The target is a GRAM domain-containing protein from Marinilactibacillus: MKNKQSALILPPDEKVILEKRANFKYKWYNYIGGKVVLTNKALYFKSHKLNLKKDTTRIVLENIHVLRKGNSLKVIPNRMIVGDREGNEYTFVVTNRNEFYNAVEEQLK

The starting binder is an antibody Fv: VH: QVQLVQSGAEVKKPGASVKVSCKASGYTFTNHFMHWVRQAPGQGLEWIGYISPKTGEPYYNQKFKNRVTMTRDTSTSTAYMELSRLRSEDTAVYYCAREERMKVDGILVMAIWGQGTTLTVSS VL: DIQMTQSPSSLSASVGDRVTITCKASQSADFLGVNYLNWYQQKPGKAPKLLIYAASNLQSGVPSRFSGSGSGTDFTLTISPVQAEDFATYYCQQLYKGDYTFGAGTKLELK

Computed backbone of the complex, before any changes:
């Protein structure tokens, strides 16, 4: 973790399960650094980059339609790929990807 | 055992409305989206939309958006579909179907179906 | 809008035959490397039954004589060998950007 950031503000009944450093690709954002956070209800990405409007992305678990593993440069097994019901694609490059992937998969059960 | 039990057959005149129910049992009702699909006599299947029973938020096939309302009652574990301004072309069997998340890639499918509700629209 | 074309619309077969049914979609079923094309079986007076999901995955309890293949816009359901209980109508179904579309169906009849 490179610096201290404000903690995520969560609804009262939402609890953090797992948090890791990640780079994030979504729409026009191309591998922005930050943290990926799994809760009992959602995946969050919180950017290290201080931005007045869009430093947090929330993906509700019940809207996840695809959860896949992927590789960087075809060989580095560090990507978690998420698709939602609307056809949006989210890519996380995350340390110990299998641990985070398995935690998300468990919450989708 | 998971079951979806639908309300009985309906006969309506053009211009009327119908509300079909789908009572769920054998599972936690709020954990699975509910779809509605219809089938006109001698025809194929047509998807109408789905609802989150947890939030009550629906998503409709654009073809039906102006005439369909999907609701649910979590206290009775029952999903509802209401179709208004009925036409003869709405004569069909209406199914509810429970969505299930599969182990492969988290894929969502219509796995468990109700018995169907026959609607006849005639003058 | 999505168009799903099934071929043939009907066919006759004997018990023991190999049967192939095709489904062609106007939009690719591929999303993030997964082909969102499902197959359903429906017998007269009954609700549809899921057979195959995501092109090639067999639903629990479905006999291994059913198999699915294909990618993109072209998909195939194969039944080999056909059994007496397999006479039914078969529907493909695509999910594309939140919308579900069924094919018109293929009726498999006893020869």
């Amino acid at each position: 973790m490179k610096n201290k950031q404000s903690a995520l503000i969560l609804p009262p009944d939402e609890k953090v399960i797992l948090e890791k450093r990640a780079n994030f690709k979504y729409k026009w954002y191309n591998y922005i650094g930050g943290k990926v956070v799994l809760t009992n209800k959602a995946l969050y990405f919180k950017s290290h980059k201080l931005n007045l409007k869009k430093d947090t992305t929330r993906i509700v678990l019940e809207n996840i339609h695809v959860l896949r593993k992927g590789n960087s440069l075809k060989v580095i097994p560090n990507r978690m790929i998420v698709g939602d019901r609307e056809g949006n694609e989210y890519t996380f490059v995350v340390t110990n990807r299998n641990e985070f992937y398995n935690a998300v998969e468990e919450q989708l059960k | 055992q998971v079951q979806l039990v639908q309300s009985g057959a309906e006969v309506k005149k053009p211009g009327a409305s119908v509300k079909v129910s789908c009572k769920a049992s054998g599972y936690t009702f709020t954990n699975h989206f509910m779809h509605w699909v219809r089938q006109a006599p001698g025809q194929g299947l047509e998807w109408i939309g789905y609802i989150s029973p947890k939030t009550g938020e629906p998503y409709y096939n654009q073809k039906f958006k102006n005439r369909v309302t999907m609701t649910r009652d979590t206290s009775t574990s029952t999903a509802y579909m209401e179709l208004s301004r009925l036409r003869s072309e709405d004569t069909a069997v209406y199914y509810c179907a429970r969505e299930e998340r599969m182990k492969v890639d988290g894929i969502l499918v219509m796995a468990i179906w109700g018995q169907g509700t026959t609607l006849t629209v005639s003058s | 809008d999505i168009q799903m074309t099934q071929s043939p619309s009907s066919l006759s077969a004997s018990v023991g035959d190999r049967v192939t049914i095709t489904c062609k979609a106007s939009q690719s079923a591929d999303f993030l490397g997964v082909n969102y094309l499902n197959w359903y079986q429906q017998k007269p007076g009954k609700a549809p039954k899921l057979l195959i999901y995501a092109a090639s995955n067999l639903q629990s309890g479905v006999p291994s004589r059913f198999s699915g293949s294909g990618s993109g816009t072209d998909f195939t359901l194969t039944i080999s060998p056909v059994q007496a209980e397999d006479f039914a109508t078969y529907y493909c179904q695509q999910l594309y950007k939140g919308d579900y579309t069924f094919g018109a169906g293929t009726k498999l009849e006893l020869k």

The site spans target strands carrying His65 to Arg68, Ile81 to Asp84 and Gly87 to Glu89, loop residues including Ile64 and Arg85, and helical residues including Glu62, Tyr101, Glu105 and Leu108. Binder residues are always marked VH or VL and numbered sequentially along each chain; unmarked residues are the target's. All structures and outcomes here are computed rather than measured, so real binding may differ. Each design modifies the template, the best sequence so far.

What does VH E99D + VL G33D do to the starting binder?

Result: Computed binding drops sharply, and no reliable pose emerges. VH Glu99 in CDR-H3 had a salt bridge to Arg85, while VL Gly33 only grazed Arg68. A shorter acid may not reach Arg85, though either replacement could be responsible.

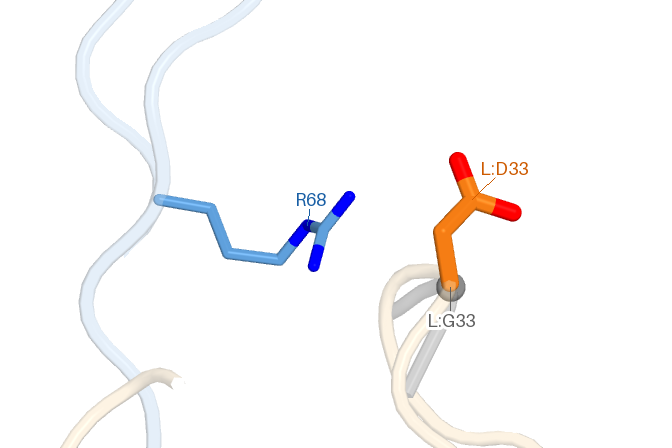
VL G33D near Arg68, overlaid on the template's pose, with old side chains gray, new ones orange and target residues blue. The close-ups each come from a single predicted structure, whose polar contacts are dashed; some don't hold up in repeat predictions, and the text doesn't count them.

How does VH G106L + L108Y fare?

Result: Computed binding holds level, and the template stays. VH Leu106 rests against His65 and Val66, and VH Tyr108 hydrogen-bonds to the Ile64 backbone. However, VH Arg101 and VH Asp105 lose their bonds to the target backbone, perhaps cancelling the gains.

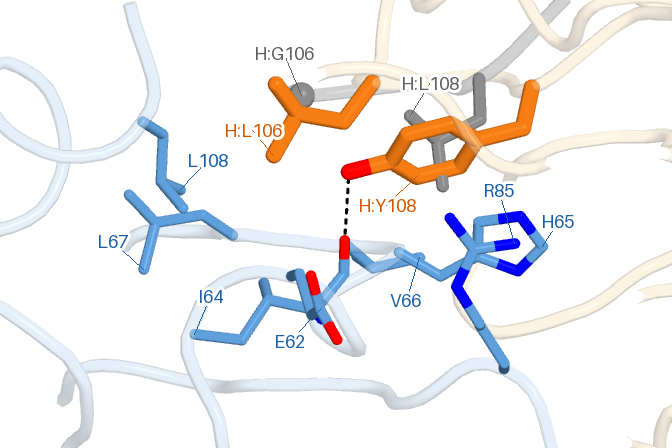
VH G106L + L108Y with Ile64, His65 and Val66.

What follows from VH F33G + VL L95H?

Result: The modelled interface deteriorates severely, leaving the binder's placement uncertain. VH Phe33 lay against Glu62 and Arg85, and VL Leu95 against His65. Removing one side chain and making the other polar plausibly undermines this packing.

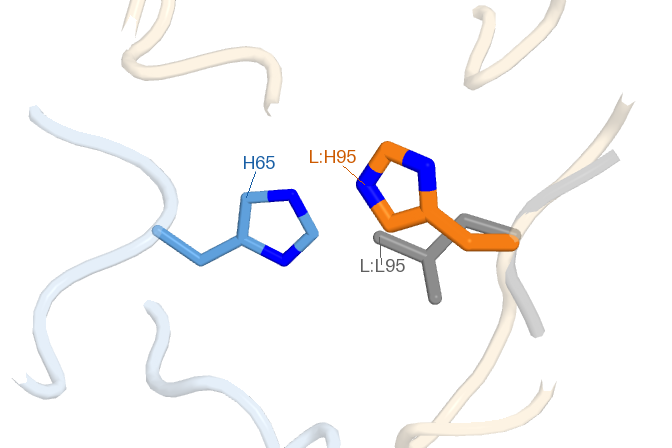
VL L95H beside His65, overlaid on the template's pose.

And VH F33L alone?

Result: The modelled interface improves, making this the template. In CDR-H1, leucine covers Glu62 and Arg85 as the ring did. VL Tyr100 gains a hydrogen bond to Arg85, although the VH Asp105 backbone bond and VL Val34 packing lapse. The smaller side chain may let its neighbours settle better around Arg85.

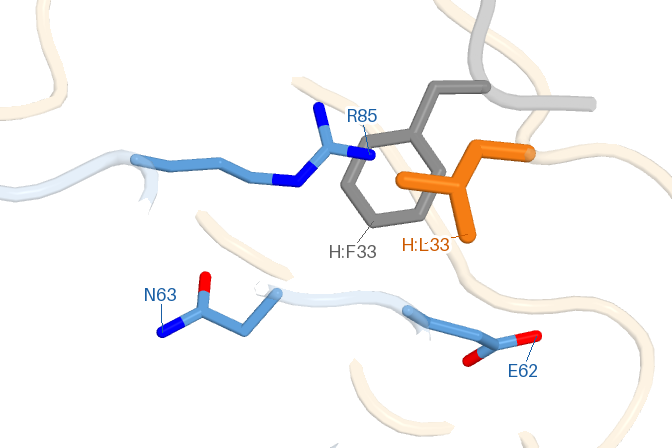
VH F33L with Glu62, Asn63 and Arg85.

What happens with VL F31T + L32H in CDR-L1?

Result: Computed binding goes down. VL Thr31 retains His65 but loses the ring's contacts with Val66, Gly83 and Gly87, and VL His32 gives up Ile81. Reduced coverage of these strands is the likely cost.

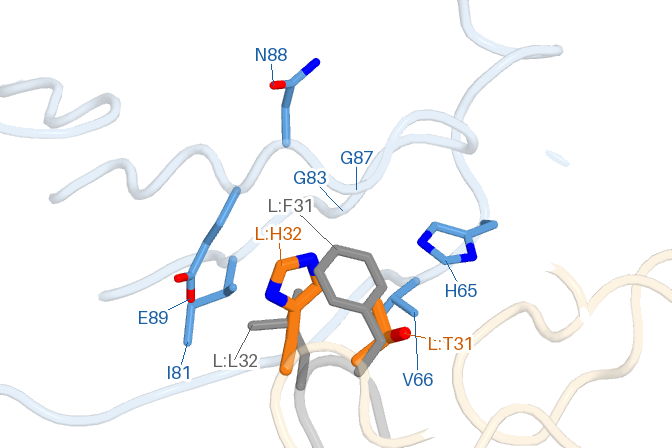
VL F31T + L32H with His65, Val66, Ile81, Gly83 and Gly87.

How about VH E99Q + VL L32D?

Result: Computed binding falls steeply, with no dependable pose. Glutamine lacks the charge that paired with Arg85, and aspartate puts an acid where VL Leu32 met Val66, Ile81 and the acidic Glu89. Either could be harmful.

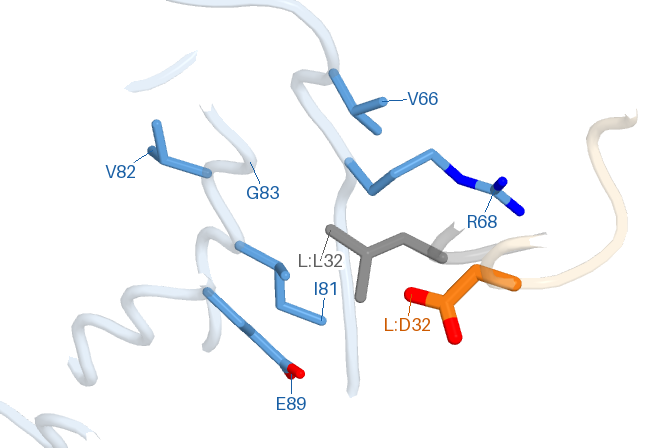
VL L32D overlaid on the template's pose, with Val66, Ile81 and Glu89.

Where does VH S52K + R101G lead?

Result: The modelled interface deteriorates greatly. In CDR-H2, VH Ser52 hydrogen-bonded to Glu62, which lysine hardly reaches despite its complementary charge. Glycine loses both the VH Arg101 bond to the Ile64 backbone and its packing against target Leu108.

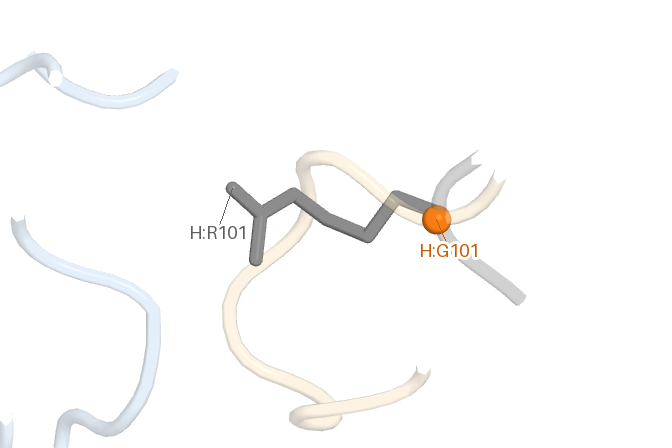
VH R101G, with the old binder overlaid on the new pose and no target residue near enough to draw.

What comes of VH E99F + R101Q?

Result: Computed binding goes far down, and the complex cannot be modelled with confidence. Phenylalanine cannot form the Arg85 salt bridge, and glutamine may fall short of Ile64, but their effects cannot be separated.

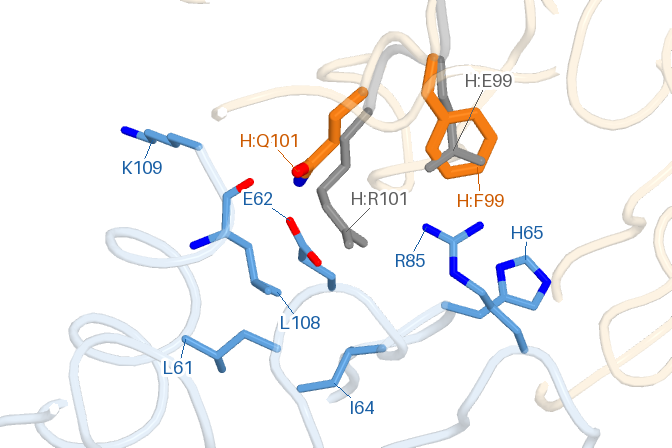
VH E99F + R101Q overlaid on the template's pose, with Ile64, Arg85 and target Leu108.

What is the effect of VH G106N + VL Y36T?

Result: Computed binding goes up, and both replacements enter the template. Where glycine merely brushed His65, VH Asn106 hydrogen-bonds to the Leu67 backbone, Tyr101 and Glu105, and touches target Leu108. An amide both donates and accepts hydrogen bonds, which probably suits this junction of strand and helix. VH Asp105 also regains its backbone bond to Leu67. VL Thr36 largely withdraws from His65, and its own contribution is unknown.

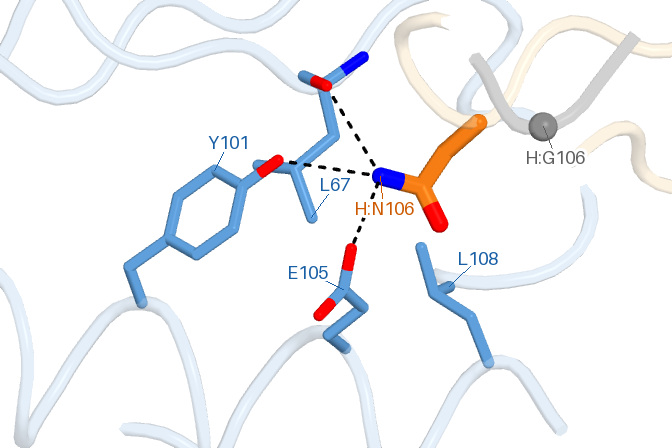
VH G106N with Leu67, Tyr101, Glu105 and target Leu108.

What does VL F31R change?

Result: Computed binding is essentially unchanged, so the template stands. Arginine forms a salt bridge with Glu89 and bonds to the Gly87 backbone, apparently offsetting lost packing against Val66 and Gly83.

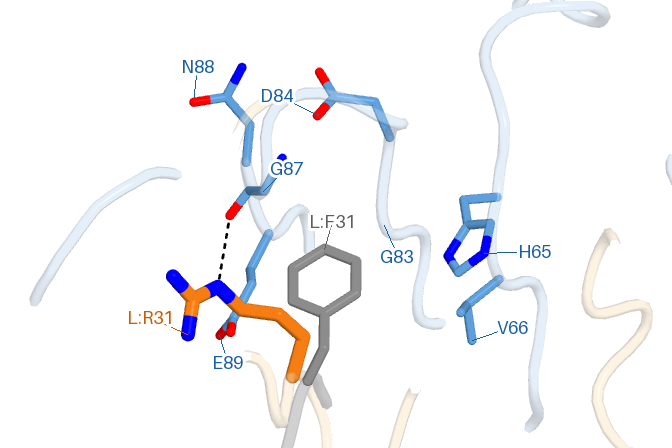
VL F31R with Val66, Gly83, Gly87 and Glu89.

How does VH D105P + N106V compare?

Result: The modelled interface deteriorates. Proline has neither a charge nor a backbone NH, and the Arg68 salt bridge and Leu67 backbone bond disappear. Valine still touches Leu67 but cannot reproduce the asparagine's side-chain hydrogen bonds.

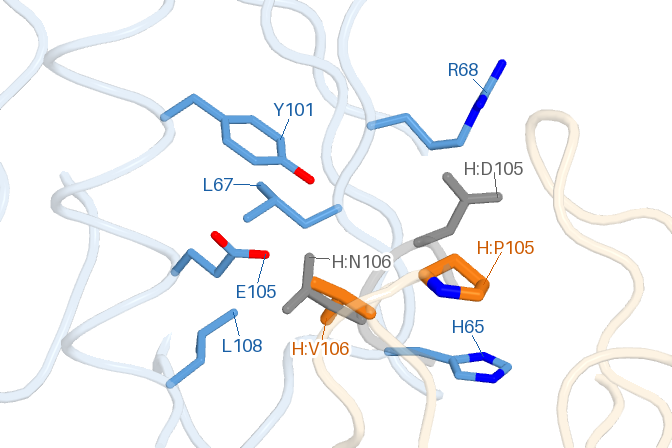
VH D105P + N106V with Leu67, Arg68, Tyr101 and Glu105.

What about VH D105R + VL L95Y?

Result: This design lowers computed binding. VH Arg105 makes no lasting contact, possibly repelled by Arg68, and VH Asn106 loses its bonds to Leu67 and Tyr101. VL Tyr95 adds packing against Arg85 and a bond to its backbone, seemingly too little to compensate.

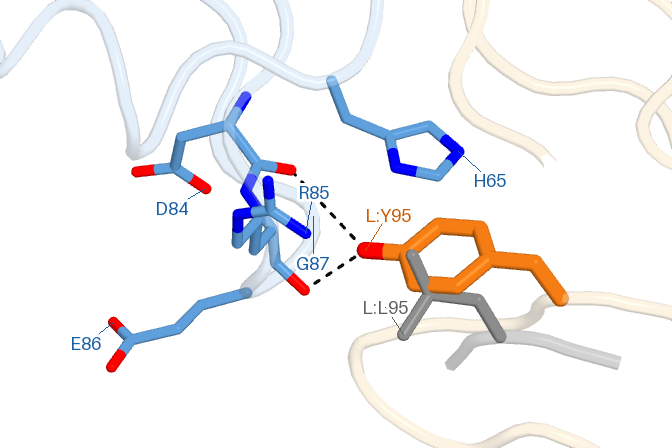
VL L95Y with His65 and Arg85.

How does the template respond to VL F31Q?

Result: Computed binding stays about the same, and the replacement is not kept. Glutamine still lies against Val66 and Gly83, trading contact with Gly87 and Glu89 for hydrogen bonds to the Asp84 and Asn88 backbones. A ring appears optional here.

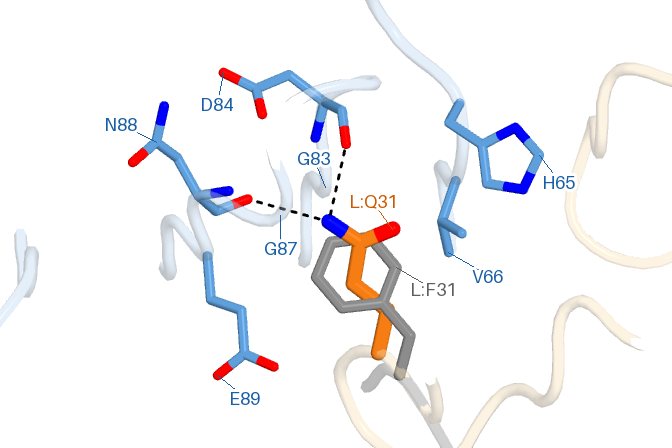
VL F31Q with Val66, Gly83, Asp84 and Asn88.

What does VH L33T + VL L95W do?

Result: The modelled interface improves, and this design becomes the template. VH Thr33 exchanges packing against Glu62 for a hydrogen bond to Arg85. In CDR-L3, the broad ring of VL Trp95 extends from His65 to Arg85 and Gly87. Together they may enclose Arg85 better, even though its bond to VL Tyr100 is lost.

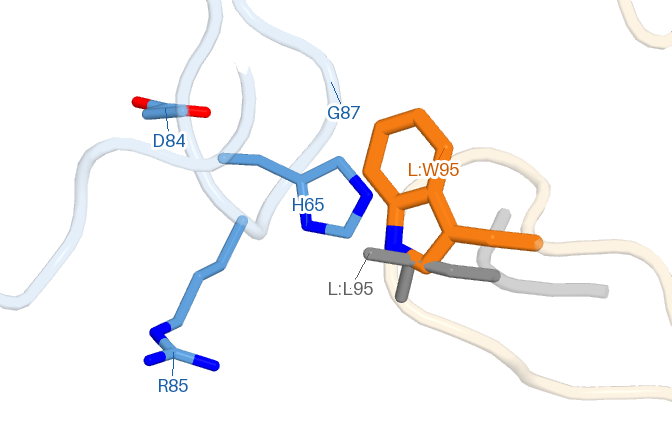
VL L95W with His65, Arg85 and Gly87.

And VL L32K?

Result: No appreciable change in computed binding follows, and the template remains. Lysine preserves the backbone bond to Arg68 and the packing against Ile81 and Glu89. It adds a salt bridge to Glu89, and the contacts do not explain why this brings no benefit.

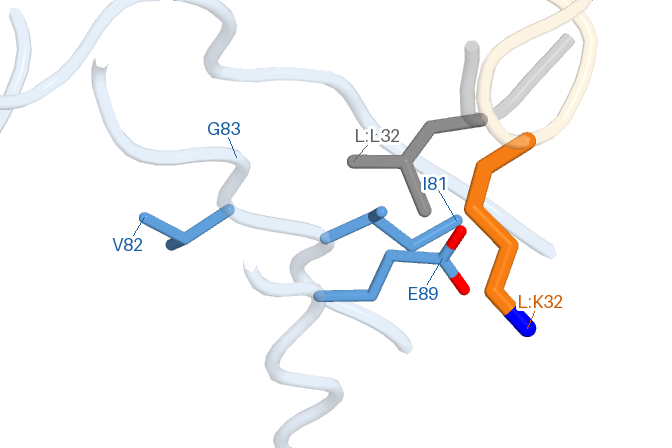
VL L32K with Ile81 and Glu89.

What happens with VH I107Q + L108W?

Result: The modelled interface deteriorates markedly. VH Gln107 loses the isoleucine's contact with Val66, and VH Trp108 touches His65 and Arg85 but no longer pairs with the His65 backbone. The VH Arg101 bond to Ile64 and the VH Asp105 salt bridge also go, suggesting that CDR-H3 shifts.

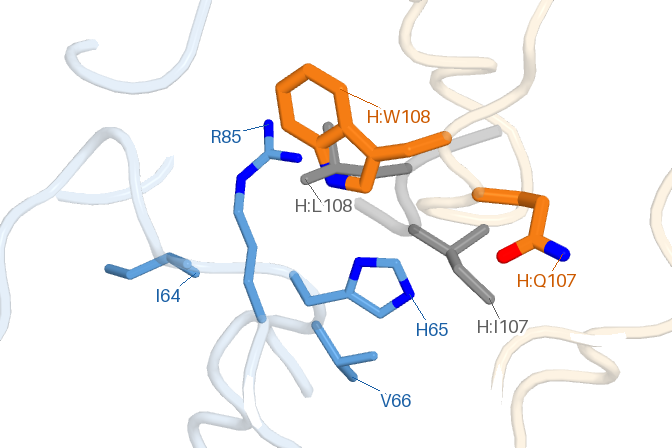
VH I107Q + L108W with Ile64, His65, Val66 and Arg85.

How does VH L108T + VL L32Y fare?

Result: Computed binding barely moves, leaving the template in place. VH Thr108 keeps the backbone pairing with His65 but not the packing. VL Tyr32 leaves Ile81, spreads over Val66, Gly83, Gly87 and Asn88, and bonds to the Asp84 backbone. Losses elsewhere, including the VH Asp105 salt bridge, may balance this.

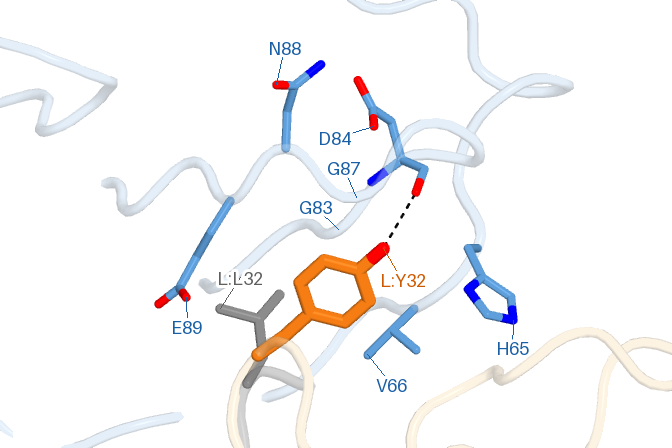
VL L32Y with Val66, Gly83, Asp84, Gly87 and Asn88.

The best design overall carries VH F33T + G106N and VL Y36T + L95W, with a confidently modelled interface and computed binding far above that of the start: VH: QVQLVQSGAEVKKPGASVKVSCKASGYTFTNHTMHWVRQAPGQGLEWIGYISPKTGEPYYNQKFKNRVTMTRDTSTSTAYMELSRLRSEDTAVYYCAREERMKVDNILVMAIWGQGTTLTVSS VL: DIQMTQSPSSLSASVGDRVTITCKASQSADFLGVNTLNWYQQKPGKAPKLLIYAASNLQSGVPSRFSGSGSGTDFTLTISPVQAEDFATYYCQQWYKGDYTFGAGTKLELK

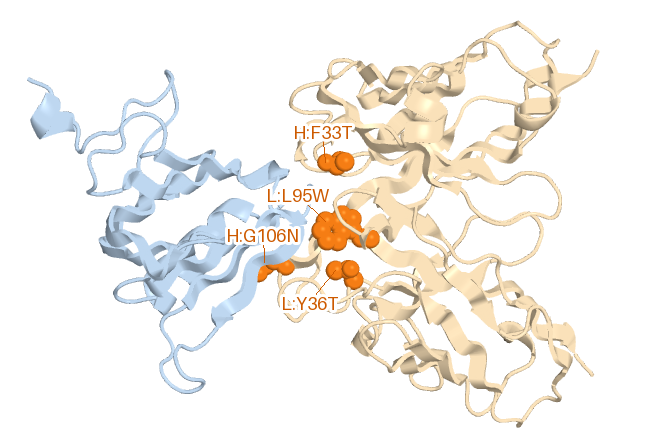
The final complex, with the target pale blue, the binder pale orange and side chains that differ from the start as orange spheres.

Against this target, the predictions favor surrounding Arg85 with glutamate at VH 99, threonine at VH 33 and tryptophan at VL 95, while serine at VH 52 bonds to Glu62. Along CDR-H3, they favor arginine at VH 101 reaching Ile64, an acid at VH 105 facing Arg68, a small amide at VH 106 linking Leu67 to the helix, and backbone pairing between VH 108 and His65. Most of these preferences are inferred from paired replacements.

VL 31 and VL 32 are more permissive, accepting hydrophobic or long polar side chains that stay in contact with the strands, though salt bridges to Glu89 bring no clear predicted gain. The predictions argue against disturbing the acids that face Arg85 and Arg68, cutting contacting side chains back to glycine, placing short polar residues at VL 31 or VL 32, and adding bulk at the expense of CDR-H3's hydrogen bonds.